# Fitting a nanobody to a strand edge of an N-acetyltransferase

An exposed β-strand edge poses a double chemical problem: its backbone offers hydrogen bonds with strict geometry, while the side chains around it limit what can lie alongside. On this N-acetyltransferase from the Bacteroidota/Chlorobiota group, the strand is largely hydrophobic and is flanked by helices bearing both nonpolar and charged groups. All structures and binding outcomes here are computed, not measured.

Target sequence: MLDVIQRLNLTIFKEQRVINTFDRDDLLMLLAYIDERPVGFKIGYRESRFVFYSAKGGVLPDHRRRGVARHLLHVMIEHARRSGYVRFAYDTFPNKHPGMTVLGLQEGFRVTRADYNTAYKDYRLRFEKKL

Starting nanobody: QVKLQQSGGGLVQPGGSLRLSCAASESIRTFIGMGWYRQAPGNQRELVATITSGGSTKYADSVKGRFTISRDNAKNTVYLQMNNLEPGDTAVYYCNLPGRVSGNYGIIYWGQGTQVTVSS

Predicted starting complex, target first:
């Protein structure tokens, strides 16, 4: 399973590293399949006692606009709710990933922080949703 | 690995009815949720209906009162009963079974799609 996520990550993001560490409390790794082919993934874990964090996710370019990202989000949110978390959060760079900004707002997330990230030379938004 | 077999689509006149089926190759009793989505040409895939393992349902506003989602755990099948169909319901309909979330892993499955065409 992790090898599938690593290959999707390389194809989608052109990066070897998926997340900084997999040694996380309440780690959840989701894969999405269409016709027995892996097309997307989403990884989340405990950020704090009350907050579940989505750290990374993506969908192959050929399968975007098919609701895969939204469905991965819904499954992870439901998992976080059933696990007792009260907020769900993620960060995104809206100038690089406008789709995740639009999806978050459509799914009832609110922007709670905006910071300039000097390493990426761009603004990063934090999205949060009450569970 | 779970395989999904969709059936029940086709061509129908406005006001008609169709029943879509999505049969899974494994038990669906423990799935977190199941749903139907649809996609018309040039559009994003939109949610039509969902049903939880506990039986709670949700519907898009555009289909409320006309469509009914249900599940049959003994047959590992999710259904979408579509009544009073309108031309705007024309789309490819996809079933979605999110698989079991167990431990640190979950797998989400999509069906291949079933064409529904509503035309006079």
């Amino acid at each position: 399973m992790l090898d599938v996520i690593q290959r999707l990550n390389l194809t989608i993001f052109k990066e070897q590293r998926v997340i900084n560490t997999f040694d996380r409390d309440d780690l959840l790794m989701l894969l999405a399949y269409i016709d027995e082919r892996p097309v997307g993934f989403k990884i989340g874990y405990r950020e704090s006692r009350f907050v579940f964090y989505s750290a990374k996710g993506g969908v192959l370019p050929d399968h975007r606009r098919r609701g895969v990202a939204r469905h991965l989000l819904h499954v992870m949110i439901e998992h976080a709710r059933r696990s007792g978390y009260v907020r769900f959060a993620y960060d995104t760079f809206p100038n690089k990933h406008p789709g995740m900004t639009v999806l978050g707002l459509q799914e009832g997330f609110r922007v709670t922080r905006a910071d300039y990230n000097t390493a990426y030379k761009d603004y990063r938004l934090r999205f949060e949703k009450k569970l | 690995q779970v395989k999904l077999q969709q059936s029940g689509g086709g061509l129908v006149q406005p006001g008609g009815s169709l029943r879509l089926s999505c049969a899974a190759s494994e038990s669906i009793r423990t799935f977190i949720g199941m749903g139907w989505y649809r996609q018309a040409p040039g559009n994003q895939r939109e949610l039509v209906a969902t049903i939880t393992s506990g039986g709670s349902t949700k519907y898009a506003d555009s289909v409320k009162g006309r469509f009914t989602i249900s599940r049959d755990n003994a047959k590992n099948t999710v259904y979408l009963q579509m009544n009073n169909l309108e031309p705007g319901d024309t789309a490819v309909y996809y079933c979605n079974l999110p698989g079991r979330v167990s431990g640190n892993y979950g797998i989400i499955y999509w069906g291949q799609g079933t064409q529904v065409t509503v035309s006079s």

Numbering runs sequentially along each chain and follows no antibody scheme. At the start, binder residues Asn104, Gly106 and Ile108 in CDR3, together with framework Trp110, pair with the backbone of target Met29, Leu31 and Tyr33. Each round makes its swaps in the incumbent, the best design so far.

## Round 1

What follows from Asn96→Gly + Ile108→Val in the binder's CDR3?

Prediction: The pair is predicted to impair binding. In the incumbent, Asn96 hydrogen-bonds to target His71, and Ile108 rests against target Ala32, His71, Leu72 and Val75. Trimming both plausibly removes support, but the variant cannot be placed reliably, and neither swap can be blamed alone.

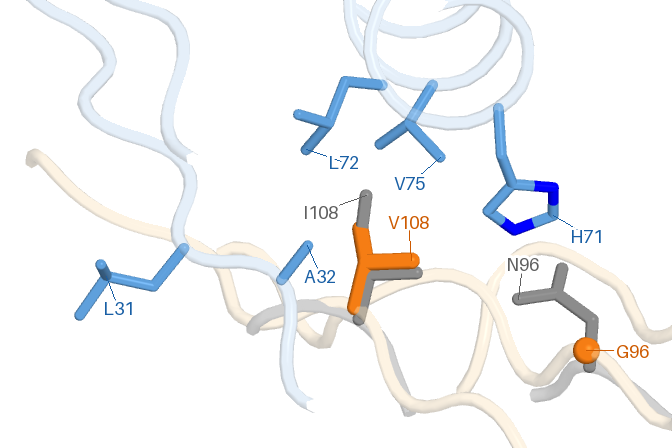
Asn96→Gly + Ile108→Val, with old side chains gray, new ones orange, and target Leu31, Ala32, His71, Leu72 and Val75 blue. Dashes in these pictures mark polar contacts in a single prediction; a bond that most other predictions lack is treated as absent in the text.

## Round 2

How does Gly106→Leu, in CDR3, fare?

Prediction: Predicted binding is improved, and the swap is carried forward. Glycine offers only backbone hydrogen bonds to target Met29 and Leu31. Leucine keeps them and adds a side chain against target Leu30, probably burying more nonpolar surface. Elsewhere, binder Tyr37 meets target His71 and binder Tyr105 reaches target Leu2 and Ile5, although Asn96 and Ile108 give up some packing.

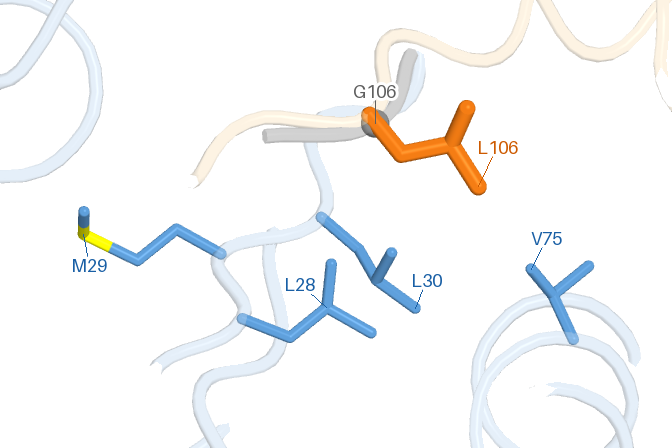
Gly106→Leu beside target Leu28, Met29, Leu30 and Val75.

## Round 3

What does Leu106→Gln + Ile108→Val do?

Prediction: Predicted affinity is far lower, so the incumbent stays. Both original side chains touch target Leu30, and Ile108 also meets target Val75. No dependable model of the new complex emerges. A polar amide and a shortened neighbour may suit this hydrophobic patch poorly.

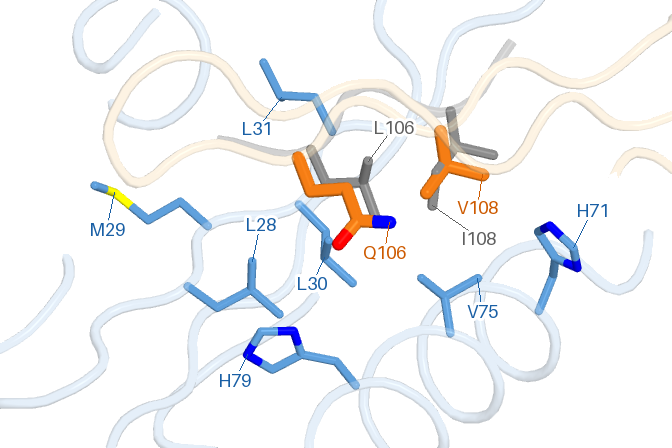
Leu106→Gln + Ile108→Val with target Leu28 through Leu31, His71, Val75 and His79.

## Round 4

What is the effect of Ile107→Lys in CDR3?

Prediction: The swap is predicted to be damaging and is dropped. Ile107 lies against target Met1 and Tyr33. Lysine would bring a charge to that contact, but the variant's placement is too uncertain to establish a cause.

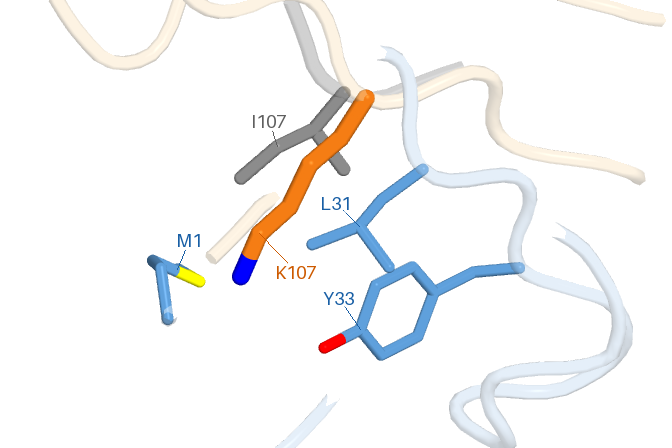
Ile107→Lys, laid onto the earlier design's pose, near target Met1, Leu31 and Tyr33.

## Round 5

In CDR1, what comes of Gly33→Arg?

Prediction: Predicted binding is reduced, and glycine stays. Binder Gly33 has no persistent contact with the target, and the arginine variant yields no trustworthy binding arrangement, so contacts leave the loss unexplained.

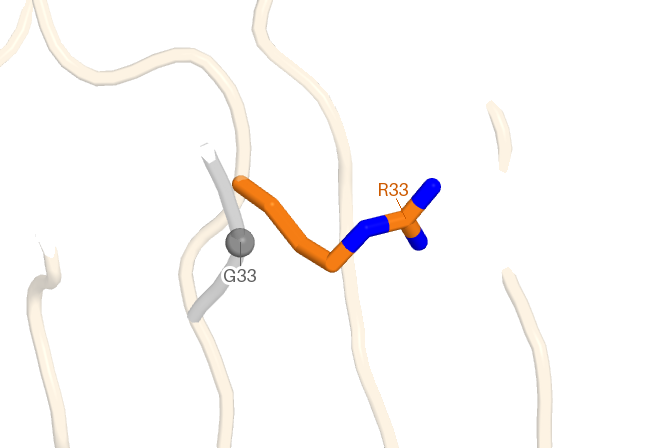
Gly33→Arg, with no target residue near enough to draw.

## Round 6

How does Asn96→Leu + Leu106→Ile compare with the incumbent?

Prediction: The pair is predicted to be tolerated, with no gain to carry forward. Leu96 replaces the hydrogen bond to target His71 with packing. Ile106 preserves the backbone pairing and touches target Leu28 as well as Leu30, while binder Ile108 loses Leu30. These exchanges may roughly cancel.

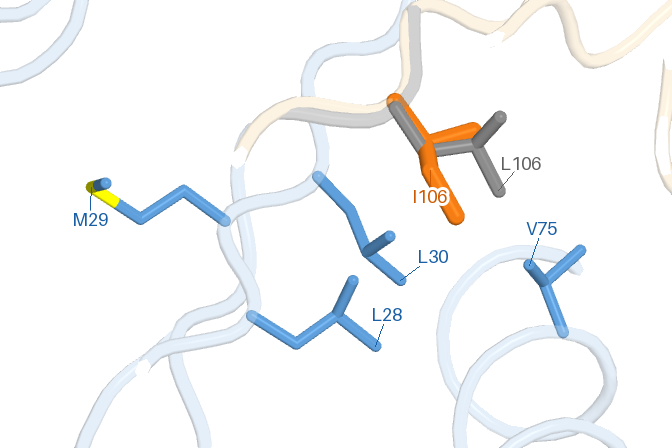
Leu106→Ile beside target Leu28, Met29, Leu30 and Val75.

## Round 7

What about Leu106→Val + Tyr109→Val, both in CDR3?

Prediction: Predicted binding is essentially unchanged, and the incumbent holds. Val106 keeps the backbone bonds and contacts target Leu28 and Leu30, whereas Val109 only grazes target Tyr33, on which the binder's tyrosine rested. Valine generally suits β-strands, which might offset the smaller contact.

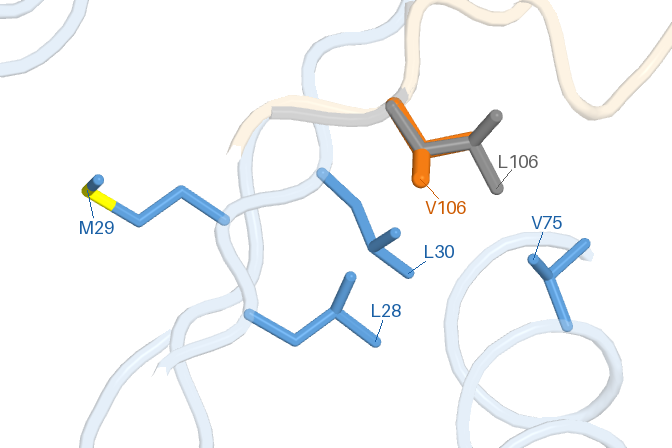
Leu106→Val beside target Leu28, Met29, Leu30 and Val75.

## Round 8

What happens with Tyr109→Phe alone?

Prediction: Removing the hydroxyl is predicted to be harmful, so tyrosine remains. Either ring lies against target Tyr33, and the variant even adds a hydrogen bond from binder Gln44 to target Arg70. The contacts do not explain the decline, and round 7 argues against a strict need for the hydroxyl.

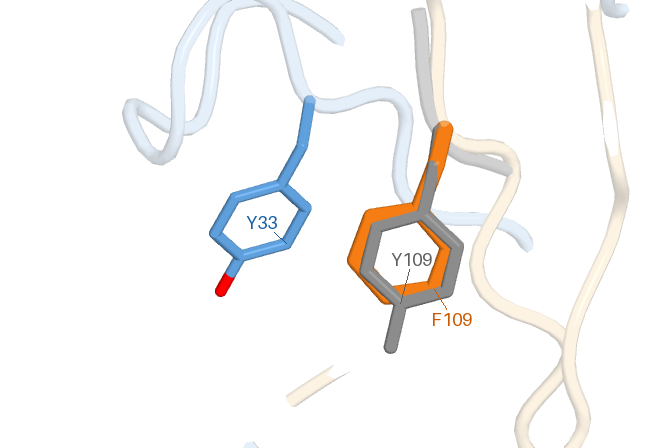
Tyr109→Phe next to target Tyr33.

## Round 9

How does CDR3 respond to Tyr105→Arg + Leu106→Tyr?

Prediction: This variant has lower predicted affinity and is set aside. Tyr105 normally nestles among target Met1, Ile5 and Met29 and hydrogen-bonds to the backbone of Leu2, while binder Leu106 covers target Leu30. Charge at the first position or bulk at the second could be responsible, though there is no reliable structure to check.

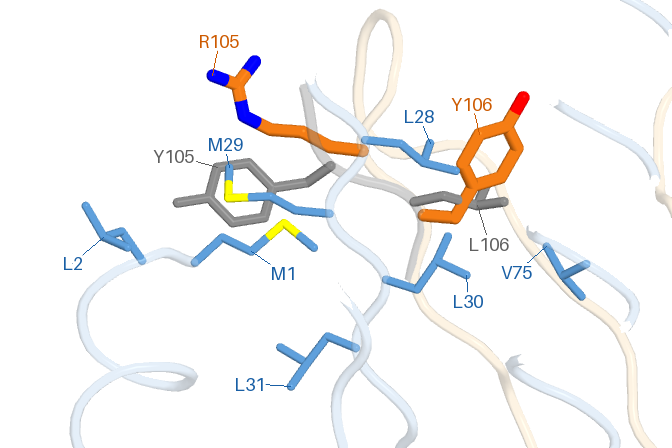
Tyr105→Arg + Leu106→Tyr with target Met1, Leu2, Leu28 through Leu31 and Val75.

## Round 10

What results from Asn104→Val + Ile108→Val?

Prediction: Together they are predicted to impair binding, and neither is kept. Val104 retains the backbone pairing with target Met29 but loses asparagine's hydrogen bond to the backbone of target Leu27. Val108 touches target His71 and Val75 instead of Leu30 and Val75, and binder Tyr105 slips off target Ile5. The lost polar bond and the altered packing may both contribute.

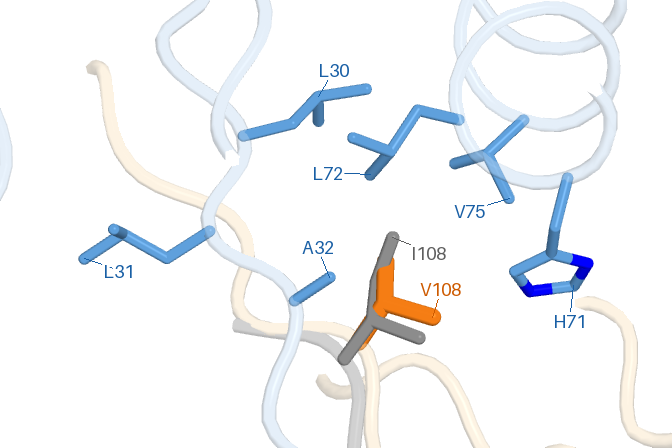
Ile108→Val among target Leu30, Leu31, Ala32, His71, Leu72 and Val75.

## Round 11

Where does Ile107→Val + Tyr109→Ser lead?

Prediction: Predicted binding is reduced, leaving the incumbent in place. Val107 keeps target Tyr33 but no longer reaches Met1, and Ser109 scarcely meets the Tyr33 ring. Thinner cover on this face may be the cost, despite a new hydrogen bond between binder Gln44 and target Arg70.

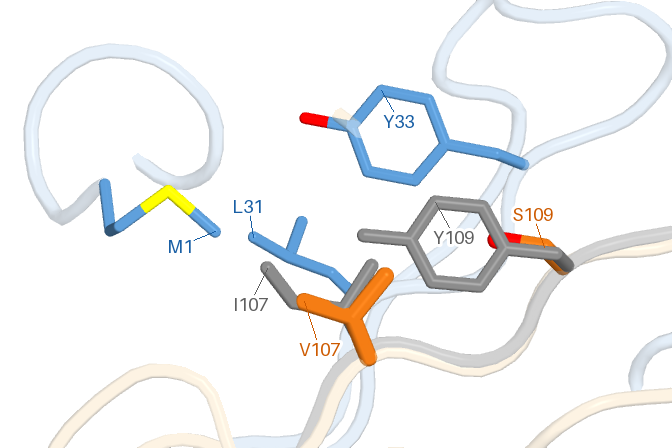
Ile107→Val + Tyr109→Ser near target Met1, Leu31 and Tyr33.

## Round 12

What does Pro98→Leu, early in CDR3, do?

Prediction: The swap is predicted to be advantageous and joins the incumbent. Proline makes no lasting contact, whereas leucine reaches Val75 on the target's helix, probably extending the hydrophobic interface. Binder Asn96, Leu106 and Ile108 gain packing against target His71, Leu28 and Leu72, respectively. Meanwhile, Tyr105 loses target Ile5 and Ile108 loses target Leu30.

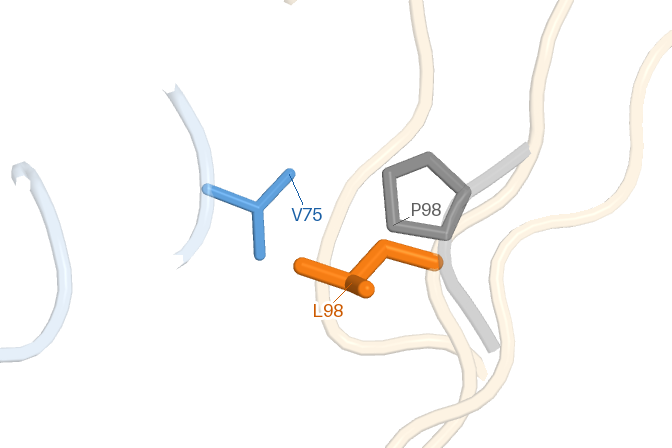
Pro98→Leu next to target Val75.

## Round 13

With Leu98 present, how does Ile107→Lys fare?

Prediction: This time it is predicted to be harmless, though it is not adopted. Lysine lies against target Met1 and Tyr33 as isoleucine does, presumably using its hydrocarbon stem. Binder Asn96 and Ile108 lose their packing with target His71 and Leu72. The contrast with round 4 suggests that a better-supported interface can absorb this swap.

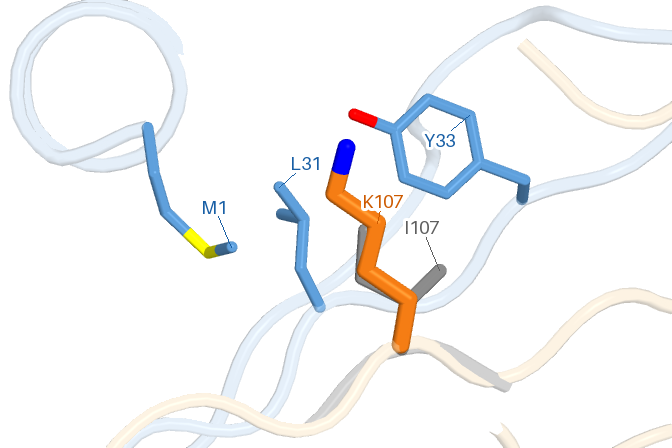
Ile107→Lys near target Met1, Leu31 and Tyr33.

## Round 14

What follows from Gly33→Arg + Tyr105→Phe?

Prediction: Predicted affinity is higher, and both swaps are carried forward. Arg33 forms a salt bridge with target Glu78, where glycine had no stable contact. Phe105 keeps target Met1 and Met29 and adds Ile5 and Leu31, a nonpolar setting that should suit a ring without a hydroxyl. Binder Asn96 loses packing against target His71.

Neither swap earns sole credit. Arg33 alone is predicted to be damaging in round 5, so any benefit from it seems to depend on the surrounding sequence.

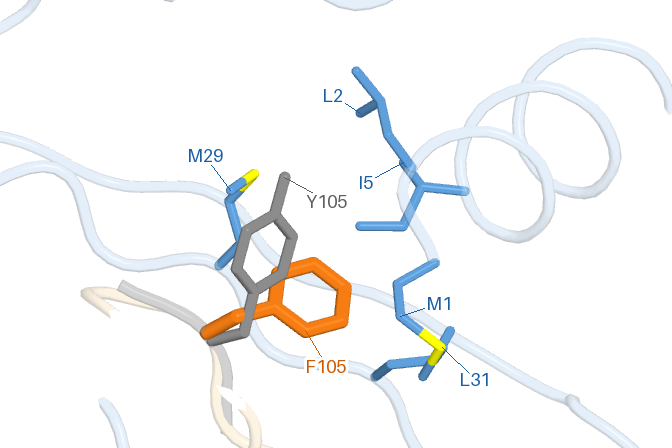
Tyr105→Phe among target Met1, Leu2, Ile5, Met29 and Leu31.

## Round 15

What is the effect of Gly103→Glu in CDR3?

Prediction: The swap is predicted to be severely damaging and is discarded. Neither residue holds a steady contact with the target, yet the nanobody docks differently. Glycine permits backbone angles that other residues resist, so it may help the loop turn into its pairing strand.

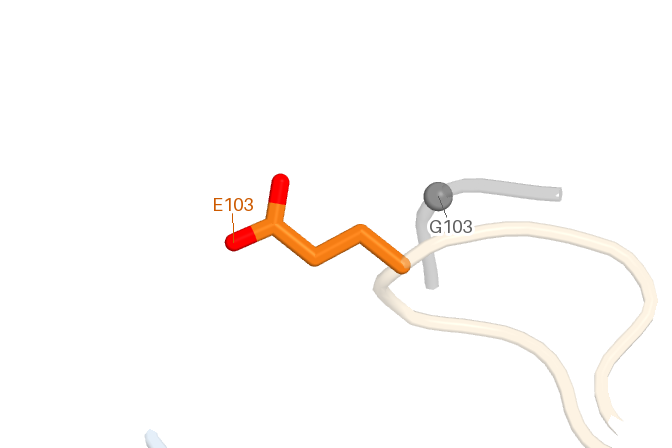
Gly103→Glu, with the old binder laid onto the new pose and no target residue near enough to draw.

## Round 16

How does Ser102→Asn + Ile107→Val, both in CDR3, compare?

Prediction: The pair is predicted to be helpful and makes a new incumbent. Position 102 has no consistent target contact before or after, and Val107 keeps target Tyr33 while giving up Met1. Binder Asn96 regains its hydrogen bond to target His71, while Ile108 loses target Val75. The loop may settle more favorably, but these contacts do not clearly explain the gain.

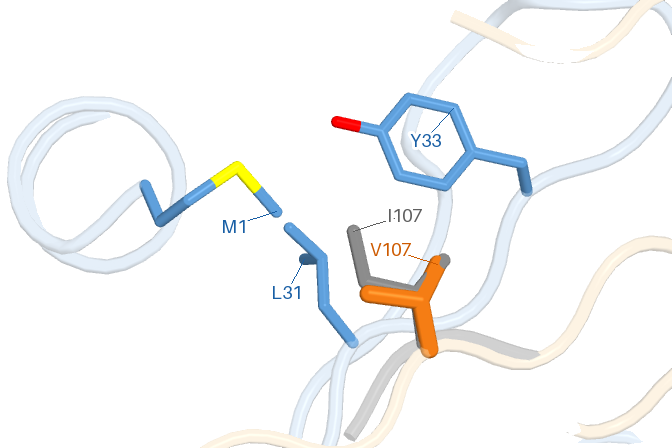
Ile107→Val near target Met1, Leu31 and Tyr33.

## Round 17

What comes of Val101→Trp + Asn104→Phe in CDR3?

Prediction: Predicted binding is reduced, and both swaps are dropped. Trp101 leans on target Met1, which valine only brushes, Phe104 lies against target Leu27, and binder Phe105 gains target Leu2. Pairing with target Met29 survives, but the hydrogen bonds from Asn104 to the Leu27 backbone and from Asn96 to target His71 disappear. The added packing apparently fails to repay those losses.

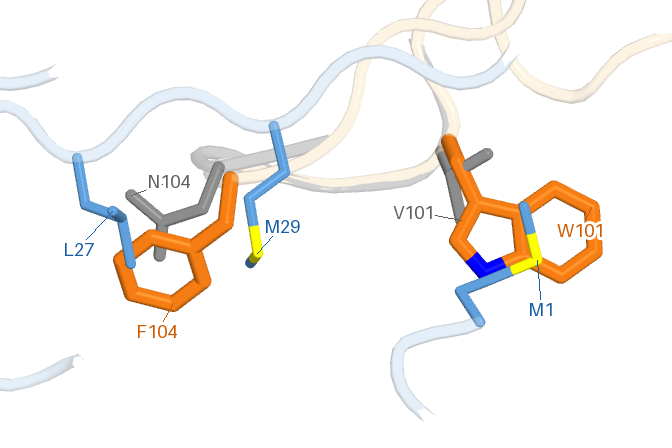
Val101→Trp + Asn104→Phe with target Met1, Leu27 and Met29.

## Round 18

What does Gly99→Lys + Val107→Thr, also in CDR3, do?

Prediction: Predicted binding is about unchanged, so the incumbent stands. Lys99, like glycine, finds no regular partner on the target. Thr107 only skims target Met1, Leu31 and Tyr33, whereas valine sits against Tyr33, which suggests that close packing here is dispensable in this design.

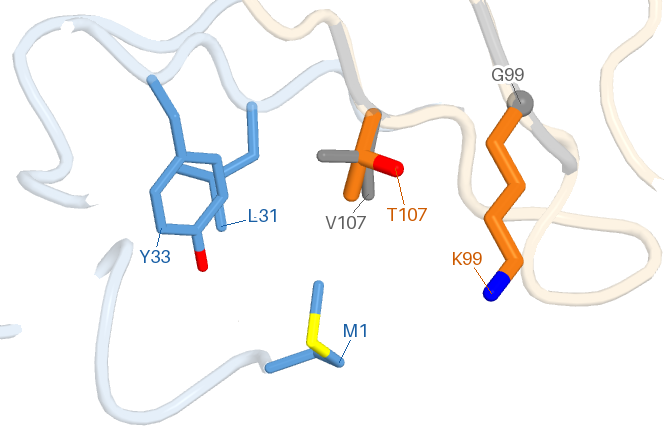
Gly99→Lys + Val107→Thr with target Met1, Leu31 and Tyr33.

## The resulting design

The best design overall comes from round 16 and carries Gly33→Arg + Pro98→Leu + Ser102→Asn + Tyr105→Phe + Gly106→Leu + Ile107→Val. Its predicted binding is greatly improved over the start, and its interface is modelled with confidence.

Final nanobody: QVKLQQSGGGLVQPGGSLRLSCAASESIRTFIRMGWYRQAPGNQRELVATITSGGSTKYADSVKGRFTISRDNAKNTVYLQMNNLEPGDTAVYYCNLLGRVNGNFLVIYWGQGTQVTVSS

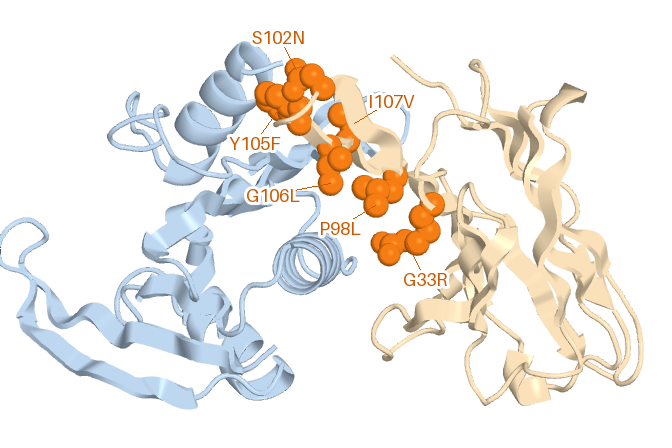
The whole final complex, with the target pale blue, the binder pale orange and side chains that differ from the start as orange spheres.

## What this target wants from a binder

The predictions favor a binder that pairs its backbone with the target strand through positions 104, 106, 108 and 110 and covers the neighbouring surface with nonpolar side chains. The clearest gains, each isolated by a single swap, are Leu106 over target Leu30 and Leu98 against target Val75. Isoleucine and valine also appear acceptable at 106. The favored design has an aromatic ring at 105 among target Met1, Ile5 and Met29, and tyrosine rather than phenylalanine at 109. Position 107 is more permissive once Leu98 is present.

Around this core, the models favor polar partners: Asn104 for the backbone of target Leu27, Tyr37 and Asn96 for target His71, and Arg33 for target Glu78. Leucine at 96 is tolerated alongside Ile106, and Arg33 is supported only in the company of Leu98 and Phe105.

The predictions argue for keeping Gly103, where glutamate is very costly despite the lack of contact. They also caution against glutamine or tyrosine at 106, arginine at 105, hydrophobic replacements for Asn104 and shortening Ile108 to valine, although each of these warnings rests on paired swaps.